Designing a minibinder for tRNA (cytidine(34)-2'-O)-methyltransferase

Target, bacterial tRNA (cytidine(34)-2'-O)-methyltransferase: MVKINIVLYEPEIPQNTGNIARLCACTGASLYLVGKLGFALTDKYTKRAGMDYWESVDLHKVNSMDDLYSQFPDGRFFYLTTKSKKKYTDIKFLDGDFIVFGPESRGLPQEYVTQENAITIPMVEGQRSLNLSNSVAIVAYEIIRQLNL

Starting binder: SIFSIEELKEILRRLEAIKKILSKWLREIGNNKKLKKLKRAIIFAIMFIDGIEYETEKALKKKEAEEQ

In silico complex, binder last:
């Protein structure tokens, strides 16, 4: 069975993480939360924004990207950044690929990003970023399109 | 806040130690379907601890700024 792995590195906005959990529940994608969450999980958040979806999501909590790499030493990791010229559509995705998205207010740790693994979503000139949950949905459904899921 | 700078730092240290233990248990559980509910509970426990650390770090930064 084909598996899409969505990785959120230190996410900061609970509504975005909740929306992404819903997307993962609907698509069968696995969700990896890496590092420390930048928000407190509250009763209202768990009840309204994500409780049902969290229960159906293949959810993982991992301390660091290094720990994730050690669990998947042969894994392929692609990093969403606005600083790459390589479009997400230029990648031929494979079963089990990991797509890594950084925290909303700052970039990914540059120590993990290379020219080979950095990808971008094209935007019109003068725009710098998309909402995190929109970015995840765009890339997830391109992978679904490529792998005929 | 009722906590000193040193007390806030100690809270963070103890929470990190607990997360290390919980993370080790997650790795040991792996994909064991008989333990799926336990695995999920541990994941949420870690997520709640992250929240406590987030709030504790905010309090620590505020208190350090006030005392410097």
């Amino acid at each position: 069975m084909v598996k899409i792995n969505i990785v959120l590195y230190e996410p900061e906005i609970p509504q975005n993480t909740g929306n992404i959990a819903r997307l993962c529940a609907c698509t069968g994608a696995s969700l990896y939360l890496v590092g420390k969450l930048g928000f407190a999980l509250t009763d209202k958040y768990t009840k309204r924004a994500g409780m049902d979806y969290w229960e159906s999501v293949d959810l993982h909590k991992v301390n660091s990207m290094d720990d994730l790499y050690s669990q998947f030493p042969d894994g392929r990791f692609f990093y969403l950044t606005t600083k790459s010229k390589k479009k997400y559509t230029d990648i031929k995705f494979l079963d089990g690929d990991f797509i890594v998205f950084g925290p909303e207010s700052r970039g990914l740790p540059q120590e993990y990003v290379t020219q080979e693994n950095a990808i971008t979503i094209p935007m019109v000139e003068g725009q710098r970023s998309l909402n995190l949950s929109n970015s995840v949905a765009i890339v997830a459904y391109e992978i679904i399109r490529q792998l005929n899921l | 806040s009722i906590f000193s700078i040193e007390e806030l730092k100690e809270i963070l240290r103890r929470l990190e130690a607990i997360k290390k233990i919980l993370s080790k248990w997650l790795r040991e559980i792996g994909n064991n379907k008989k333990l799926k509910k336990l695995k999920r509970a541990i994941i949420f426990a870690i997520m709640f601890i992250d929240g406590i650390e987030y709030e504790t770090e905010k309090a620590l930064k505020k208190k350090e700024a006030e005392e410097q």

All structures and binding outcomes here come from computation, not from measurement.

Round 1. What do the swaps Ser23Asn, Phe44Ile and Glu53His do to the starting binder? Prediction: It binds far more weakly. In the first helix, Ser23 hydrogen-bonds to target Asn63. In the second, Phe44 rests against target Leu41 and Trp54, and Glu53 forms a salt bridge with target Lys36. The variant cannot be placed reliably, so no single swap can be blamed. The starting binder remains the current lead.

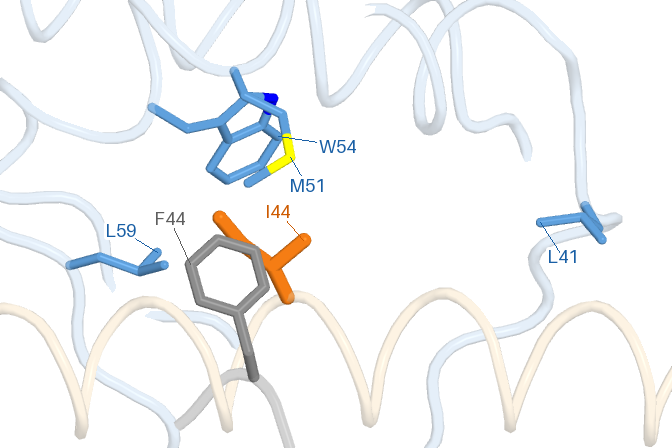
Phe44Ile near target Leu41, Met51, Trp54 and Leu59, with the old side chain gray, the new one orange and target residues blue. Each close-up shows one of several predicted models, with close polar atoms joined by dashes; the text counts only contacts that most of the models share.

Round 2. How does Ile43Thr, in the second helix, fare? Prediction: Affinity is essentially unchanged. Ile43 lies against Leu59 and Lys61 on a target strand. The smaller, more polar threonine keeps only Leu59, which binder Phe44 now also reaches, perhaps compensating. The swap is not kept.

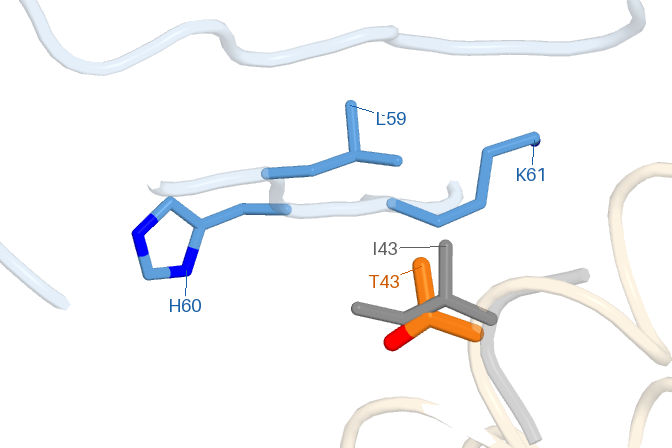
Ile43Thr near target Leu59, His60 and Lys61.

Round 3. What follows from Arg40Leu, Phe44Leu and Ile46Phe, all in the second helix? Prediction: Affinity falls, and the swaps are dropped. Arg40 hydrogen-bonds to the backbone of target Trp54 and Val57, which leucine's side chain cannot do. Phe44 gives up its ring, and Ile46, against target Lys61, grows bulkier. Any of these could matter, but the new arrangement is too uncertain to tell.

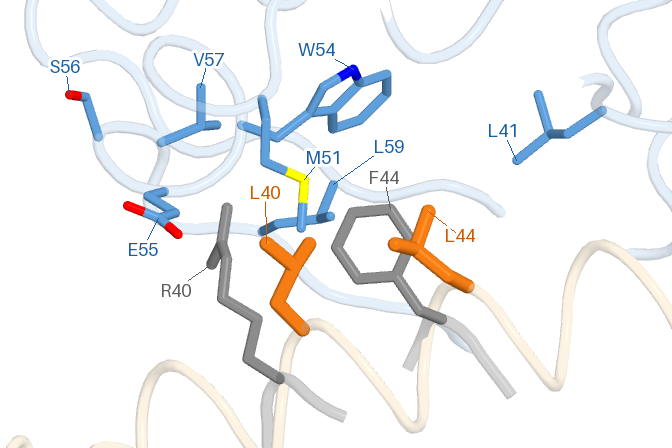
Arg40Leu and Phe44Leu near target Leu41, Trp54, Glu55 and Val57.

Round 4. How do Arg40Ile, Phe44Tyr and Met47Leu compare with the current lead? Prediction: The variant binds more weakly and is set aside. Met47, in the second helix, nestles among target Leu33, Leu37, Leu41, Trp54 and Lys61. Branched leucine may fit there less well than flexible methionine, but position 40 also loses its hydrogen-bonding group and position 44 gains a hydroxyl. No dependable structure separates these effects.

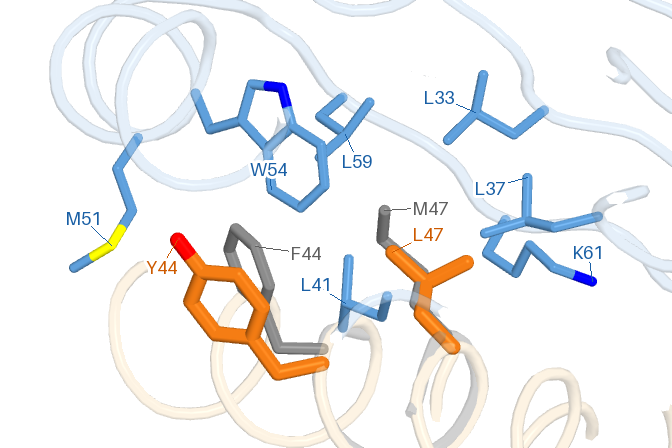
Met47Leu and Phe44Tyr near target Leu33, Leu37, Leu41, Trp54 and Lys61.

Round 5. What happens with Glu53Asp, Glu55Asp and Glu57Leu, late in the second helix? Prediction: They reduce affinity and are discarded. Binder Glu53 and Glu57 both pair with target Lys36, while binder Glu55 only grazes target Ala40. Leucine cannot form a salt bridge, a plausible cost, although the variant's contacts are unresolved.

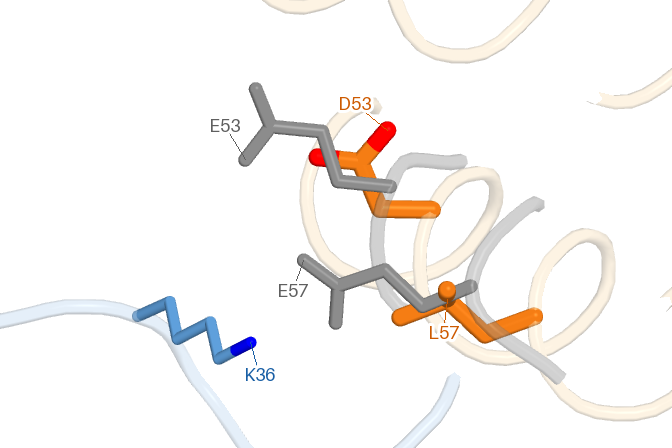
Glu53Asp and Glu57Leu beside target Lys36.

Round 6. What does Glu53Asp do alone? Prediction: Binding stays about level, and the current lead stands. Aspartate is shorter but keeps both the packing and the salt bridge with target Lys36. This suggests that the previous round's loss involved the other swaps.

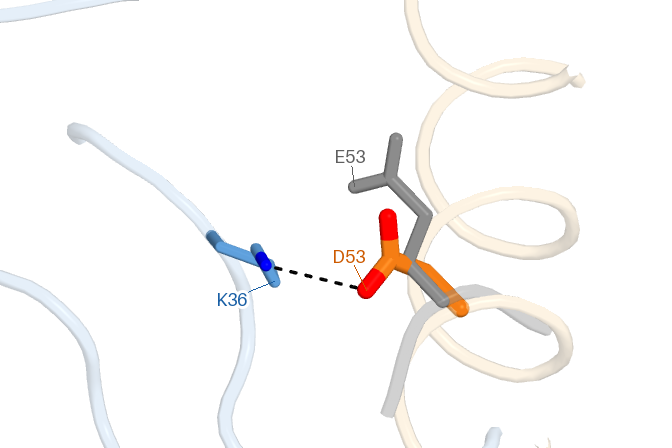
Glu53Asp beside target Lys36.

Round 7. How does the binder respond to Lys33Pro, Arg40Lys and Phe48Ile? Prediction: Affinity hardly moves, and none is adopted. Position 33, in the binder's loop, has no lasting target contact either way. Lys40 still donates hydrogen bonds to the target backbone, now at Glu55 and Val57. In the second helix, Phe48 leans on target Leu41, which isoleucine only brushes.

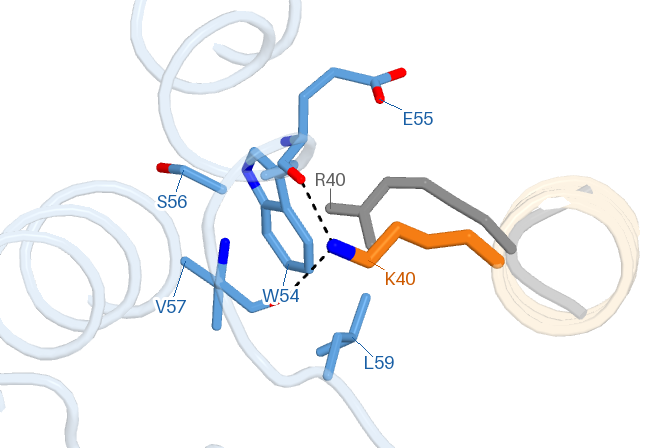
Arg40Lys near target Trp54, Glu55 and Val57.

Round 8. What is the effect of Glu53Trp? Prediction: The binder is less likely to bind, so Glu53 stays. A bulky, neutral ring replaces the acid paired with target Lys36, and the model finds no convincing placement. Since aspartate was tolerated, lost charge, added bulk or both are probably responsible.

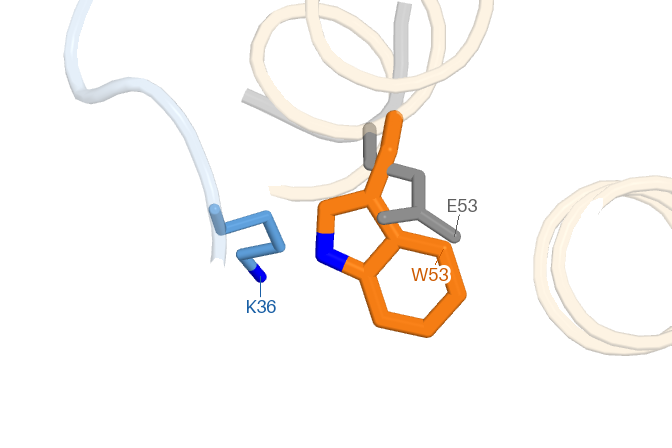
Glu53Trp beside target Lys36.

Round 9. Where do Arg27Ile, Glu53Leu and Glu57Leu take the design? Prediction: Affinity falls sharply, and the current lead holds. Arg27, in the first helix, forms a salt bridge with Asp67 on a target helix, and both glutamates pair with target Lys36. Hydrocarbon side chains can sustain none of these pairings, a likely explanation, though the resulting complex is uncertain.

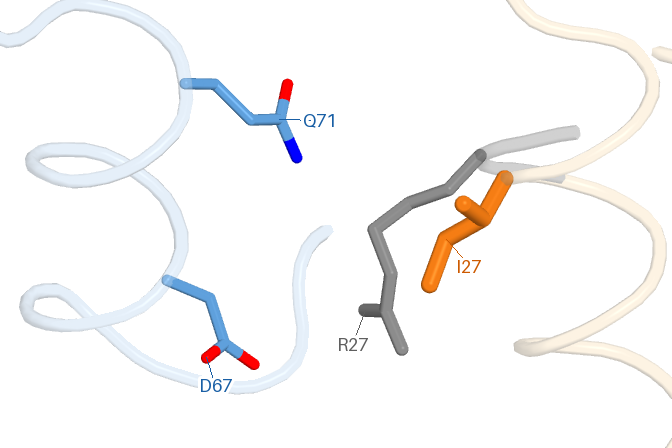
Arg27Ile near target Asp67 and Gln71.

Round 10. What comes of Ile18Met, Asn31Lys and Arg40Lys? Prediction: Binding is much the same, and the swaps are not retained. Binder positions 18, in the first helix, and 31, in the loop, make no steady contact before or after. Lys40 hydrogen-bonds to the backbone of target Trp54, Glu55 and Val57 and touches Leu59, again appearing to stand in for arginine.

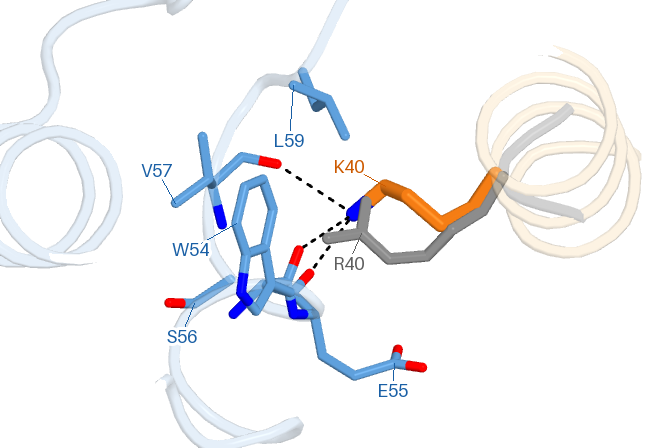
Arg40Lys near target Trp54, Glu55, Val57 and Leu59.

Round 11. How does Phe44Asn affect the binder? Prediction: It diminishes binding and is dropped. Phenylalanine covers target Leu41 and Trp54, whereas small, polar asparagine holds no stable contact. Binder Tyr54 picks up target Ala40, but that apparently cannot replace the lost hydrophobic packing.

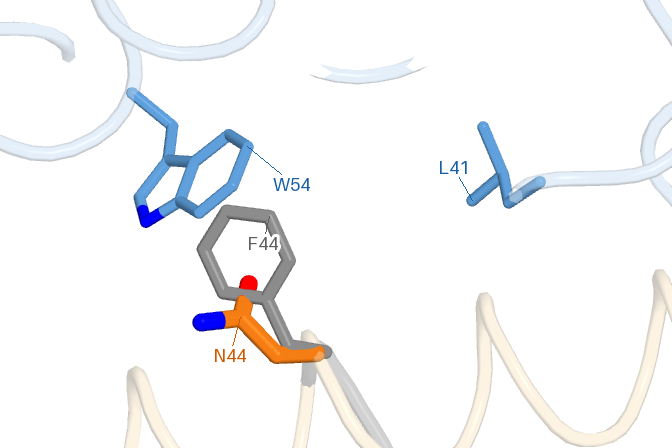
Phe44Asn near target Leu41 and Trp54.

Round 12. What does Phe48Tyr do? Prediction: It enhances affinity, and the variant becomes the current lead. Tyrosine adds a hydroxyl and keeps the ring against target Leu41. Elsewhere, binder Glu53 loses its salt bridge to target Lys36, so the contacts do not explain the gain.

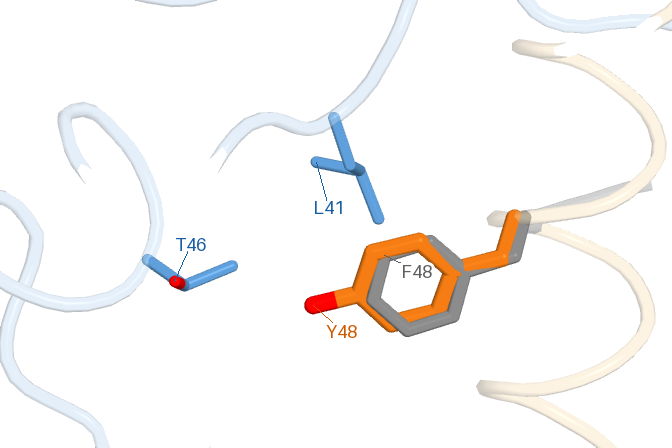
Phe48Tyr near target Leu41 and Thr46.

Round 13. With Tyr48 in place, how does Tyr54Glu fare? Prediction: The variant binds much more weakly and is rejected. Tyr54, in the second helix, lies over Gly38 and Phe39 in a target loop. Glycine leaves the backbone accessible to a flat ring, and charged, flexible glutamate is probably a poor substitute. Its own position cannot be established.

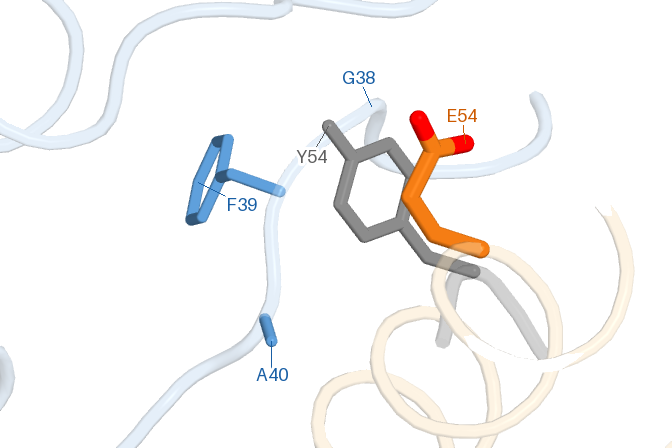
Tyr54Glu near target Gly38, Phe39 and Ala40.

Round 14. What results from Ser23Tyr, Arg40Gln and Glu53Asp? Prediction: The variant binds more tightly, and all three swaps enter the current lead. Where serine hydrogen-bonded to target Asn63, Tyr23 bonds to target Lys61 and spreads across Lys61, Val62 and Asn63. Gln40 gives up arginine's backbone bonds and merely skims target Trp54 and Glu55, while Asp53 restores the salt bridge to target Lys36. The broader contact at 23 may help, but it is not tested alone.

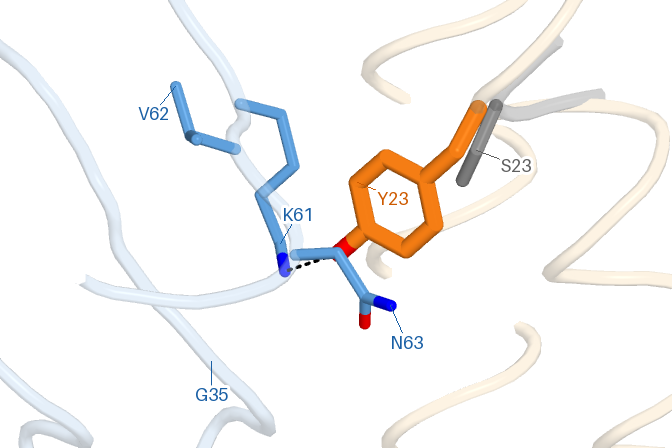
Ser23Tyr near target Lys61, Val62 and Asn63.

Round 15. How do Tyr23Phe, Arg27Lys and Glu57Asn change matters? Prediction: Affinity drops steeply, and none is kept. Phe23 preserves the ring's packing but lacks the hydroxyl that bonded to target Lys61. Arg27 by now only brushes target Asp67, Ser70 and Gln71, and lysine loses even that. Asn57 abandons the salt bridge to target Lys36, although binder Glu16 gains one. The lost polar bonds may be jointly responsible.

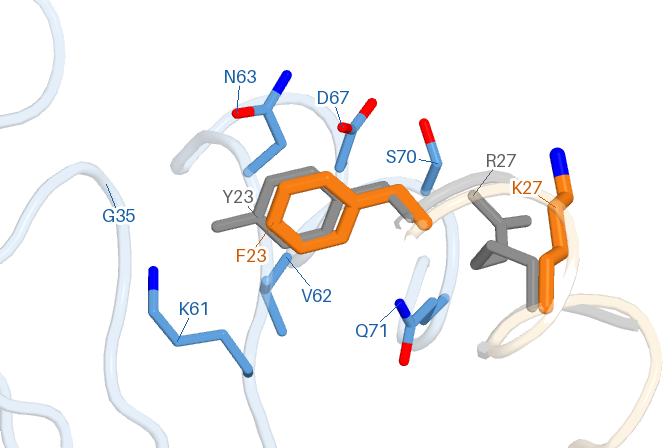
Tyr23Phe and Arg27Lys near target Lys61, Val62, Asn63 and Asp67.

Round 16. What about Gly51Phe, in the second helix? Prediction: It reduces affinity, so glycine stays. Gly51 sits lightly against target Phe39 and Ala40. The new ring presses on Ala40, and binder Lys36 and Lys39 gain hydrogen bonds to the target's Glu55 backbone and His60, respectively. However, binder Met47 loses target Leu33 and Lys61, and binder Tyr48 loses target Leu41. The added bulk seems to pry the central packing apart.

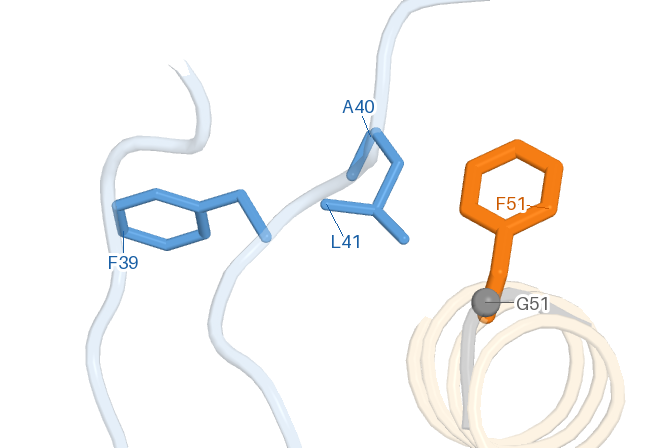
Gly51Phe near target Phe39, Ala40 and Leu41.

Round 17. What do Lys24Glu, Arg27Tyr and Leu38Ala bring? Prediction: They boost binding, and all join the current lead. Binder positions 24 and 38, in the first and second helices, have no lasting target contact in either form. Unlike the loosely engaged arginine, Tyr27 rests against target Asp67 and hydrogen-bonds to it and to the backbone of target Asn63. Binder Leu26 now reaches target Lys61, while binder Asp53 loses its packing against target Lys36 but keeps the salt bridge. Tyr27 is a plausible contributor, though its effect is not isolated.

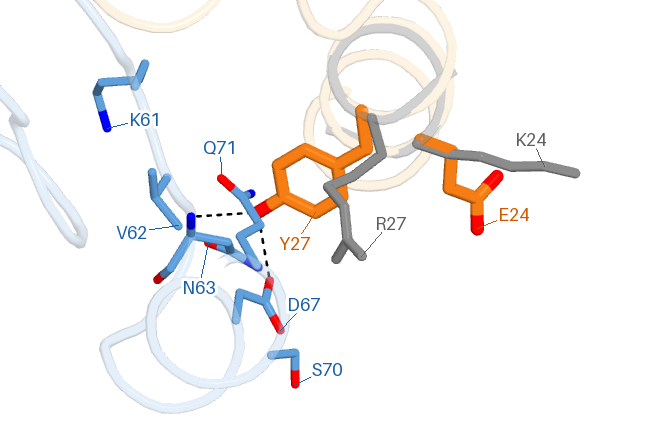
Arg27Tyr and Lys24Glu near target Lys61, Asn63 and Asp67.

Round 18. How do Ile29Leu, Lys33Pro and Tyr48Phe compare? Prediction: Affinity is about equal, and the current lead stays. Binder positions 29, in the first helix, and 33 remain uninvolved in the interface. Tyr48 by now contacts target Leu41 and Thr46, whereas phenylalanine only grazes Leu41. Binder Gln40 gains a bond to the target's Glu55 backbone and binder Asp53 again lies against target Lys36, possibly offsetting that loss.

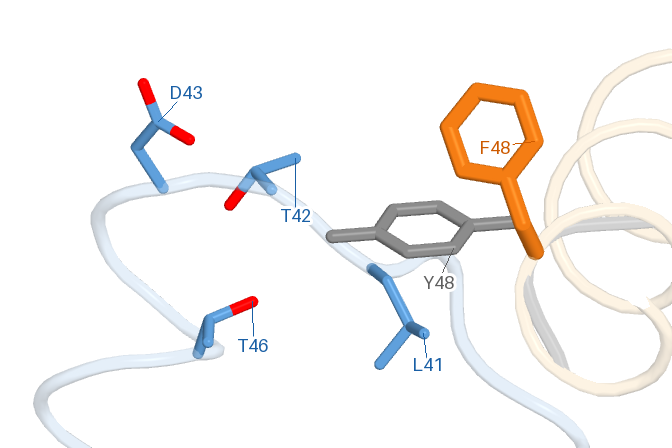
Tyr48Phe near target Leu41 and Thr46.

Round 19. What is the outcome of Gln40Tyr, Asp53Trp and Glu57Tyr? Prediction: The variant is far less likely to bind and is discarded. Tyr40 gains contact with target Glu55 and a bond to the backbone of target Val57. But both salt bridges to target Lys36 vanish, with Trp53 scarcely reaching it and Tyr57 left without a steady partner. The binder shifts, and its Tyr54 leaves target Phe39. Losing the acids probably contributes, consistent with rounds 8 and 9.

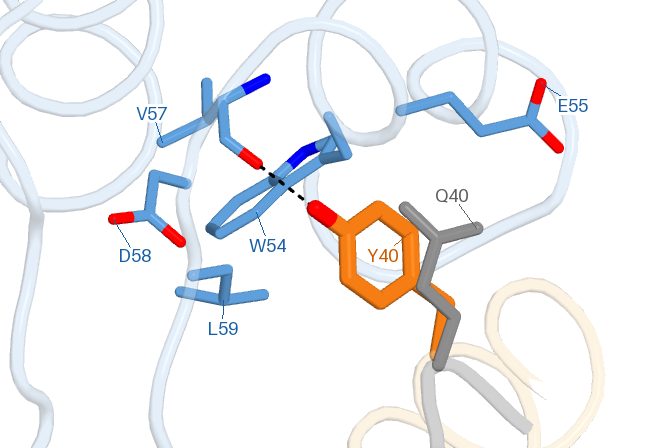
Gln40Tyr near target Trp54, Glu55 and Val57.

The best design is the one from round 17, which carries Ser23Tyr, Lys24Glu, Arg27Tyr, Leu38Ala, Arg40Gln, Phe48Tyr and Glu53Asp. It is predicted to bind far more tightly than the starting binder, and its interface is modelled with confidence.

Final binder: SIFSIEELKEILRRLEAIKKILYEWLYEIGNNKKLKKAKQAIIFAIMYIDGIDYETEKALKKKEAEEQ

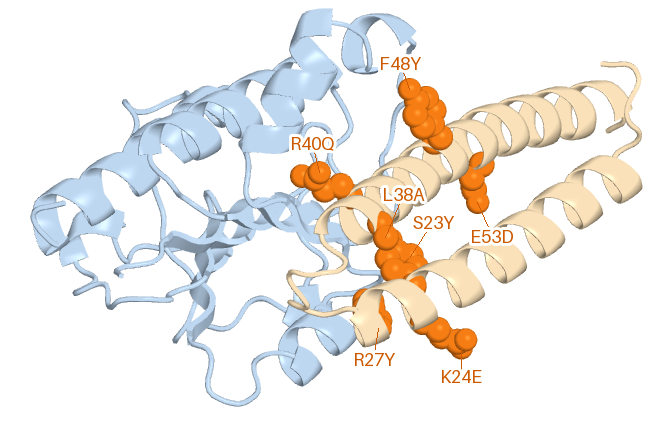
The final complex, with the target pale blue, the binder pale orange and side chains that differ from the start as orange spheres.

What does this target want from a binder? The predictions favor a hydrophobic center on the binder's second helix: Met47 among target Leu33, Leu37, Leu41 and Lys61, Ile43 and Ile46 along the target strand around Lys61, and Phe44 against target Trp54. They also favor the binder's aromatic Tyr48 beside target Leu41, and its Tyr54 over target Gly38 and Phe39.

Around that center, the favored designs keep acids at binder positions 53 and 57 for target Lys36. Binder Asp50, never varied, pairs with target Lys61 and bonds to the backbone of target Leu37. On the first helix, tyrosines at 23 and 27 offer both packing and hydrogen bonds from target Lys61 to Asp67, although each arrived with other swaps. Binder position 40 accepts arginine, lysine or glutamine in the combinations tried.

The predictions argue against a small polar residue at binder position 44, bulk at 51, glutamate at 54, and large neutral side chains in place of the acids facing target Lys36.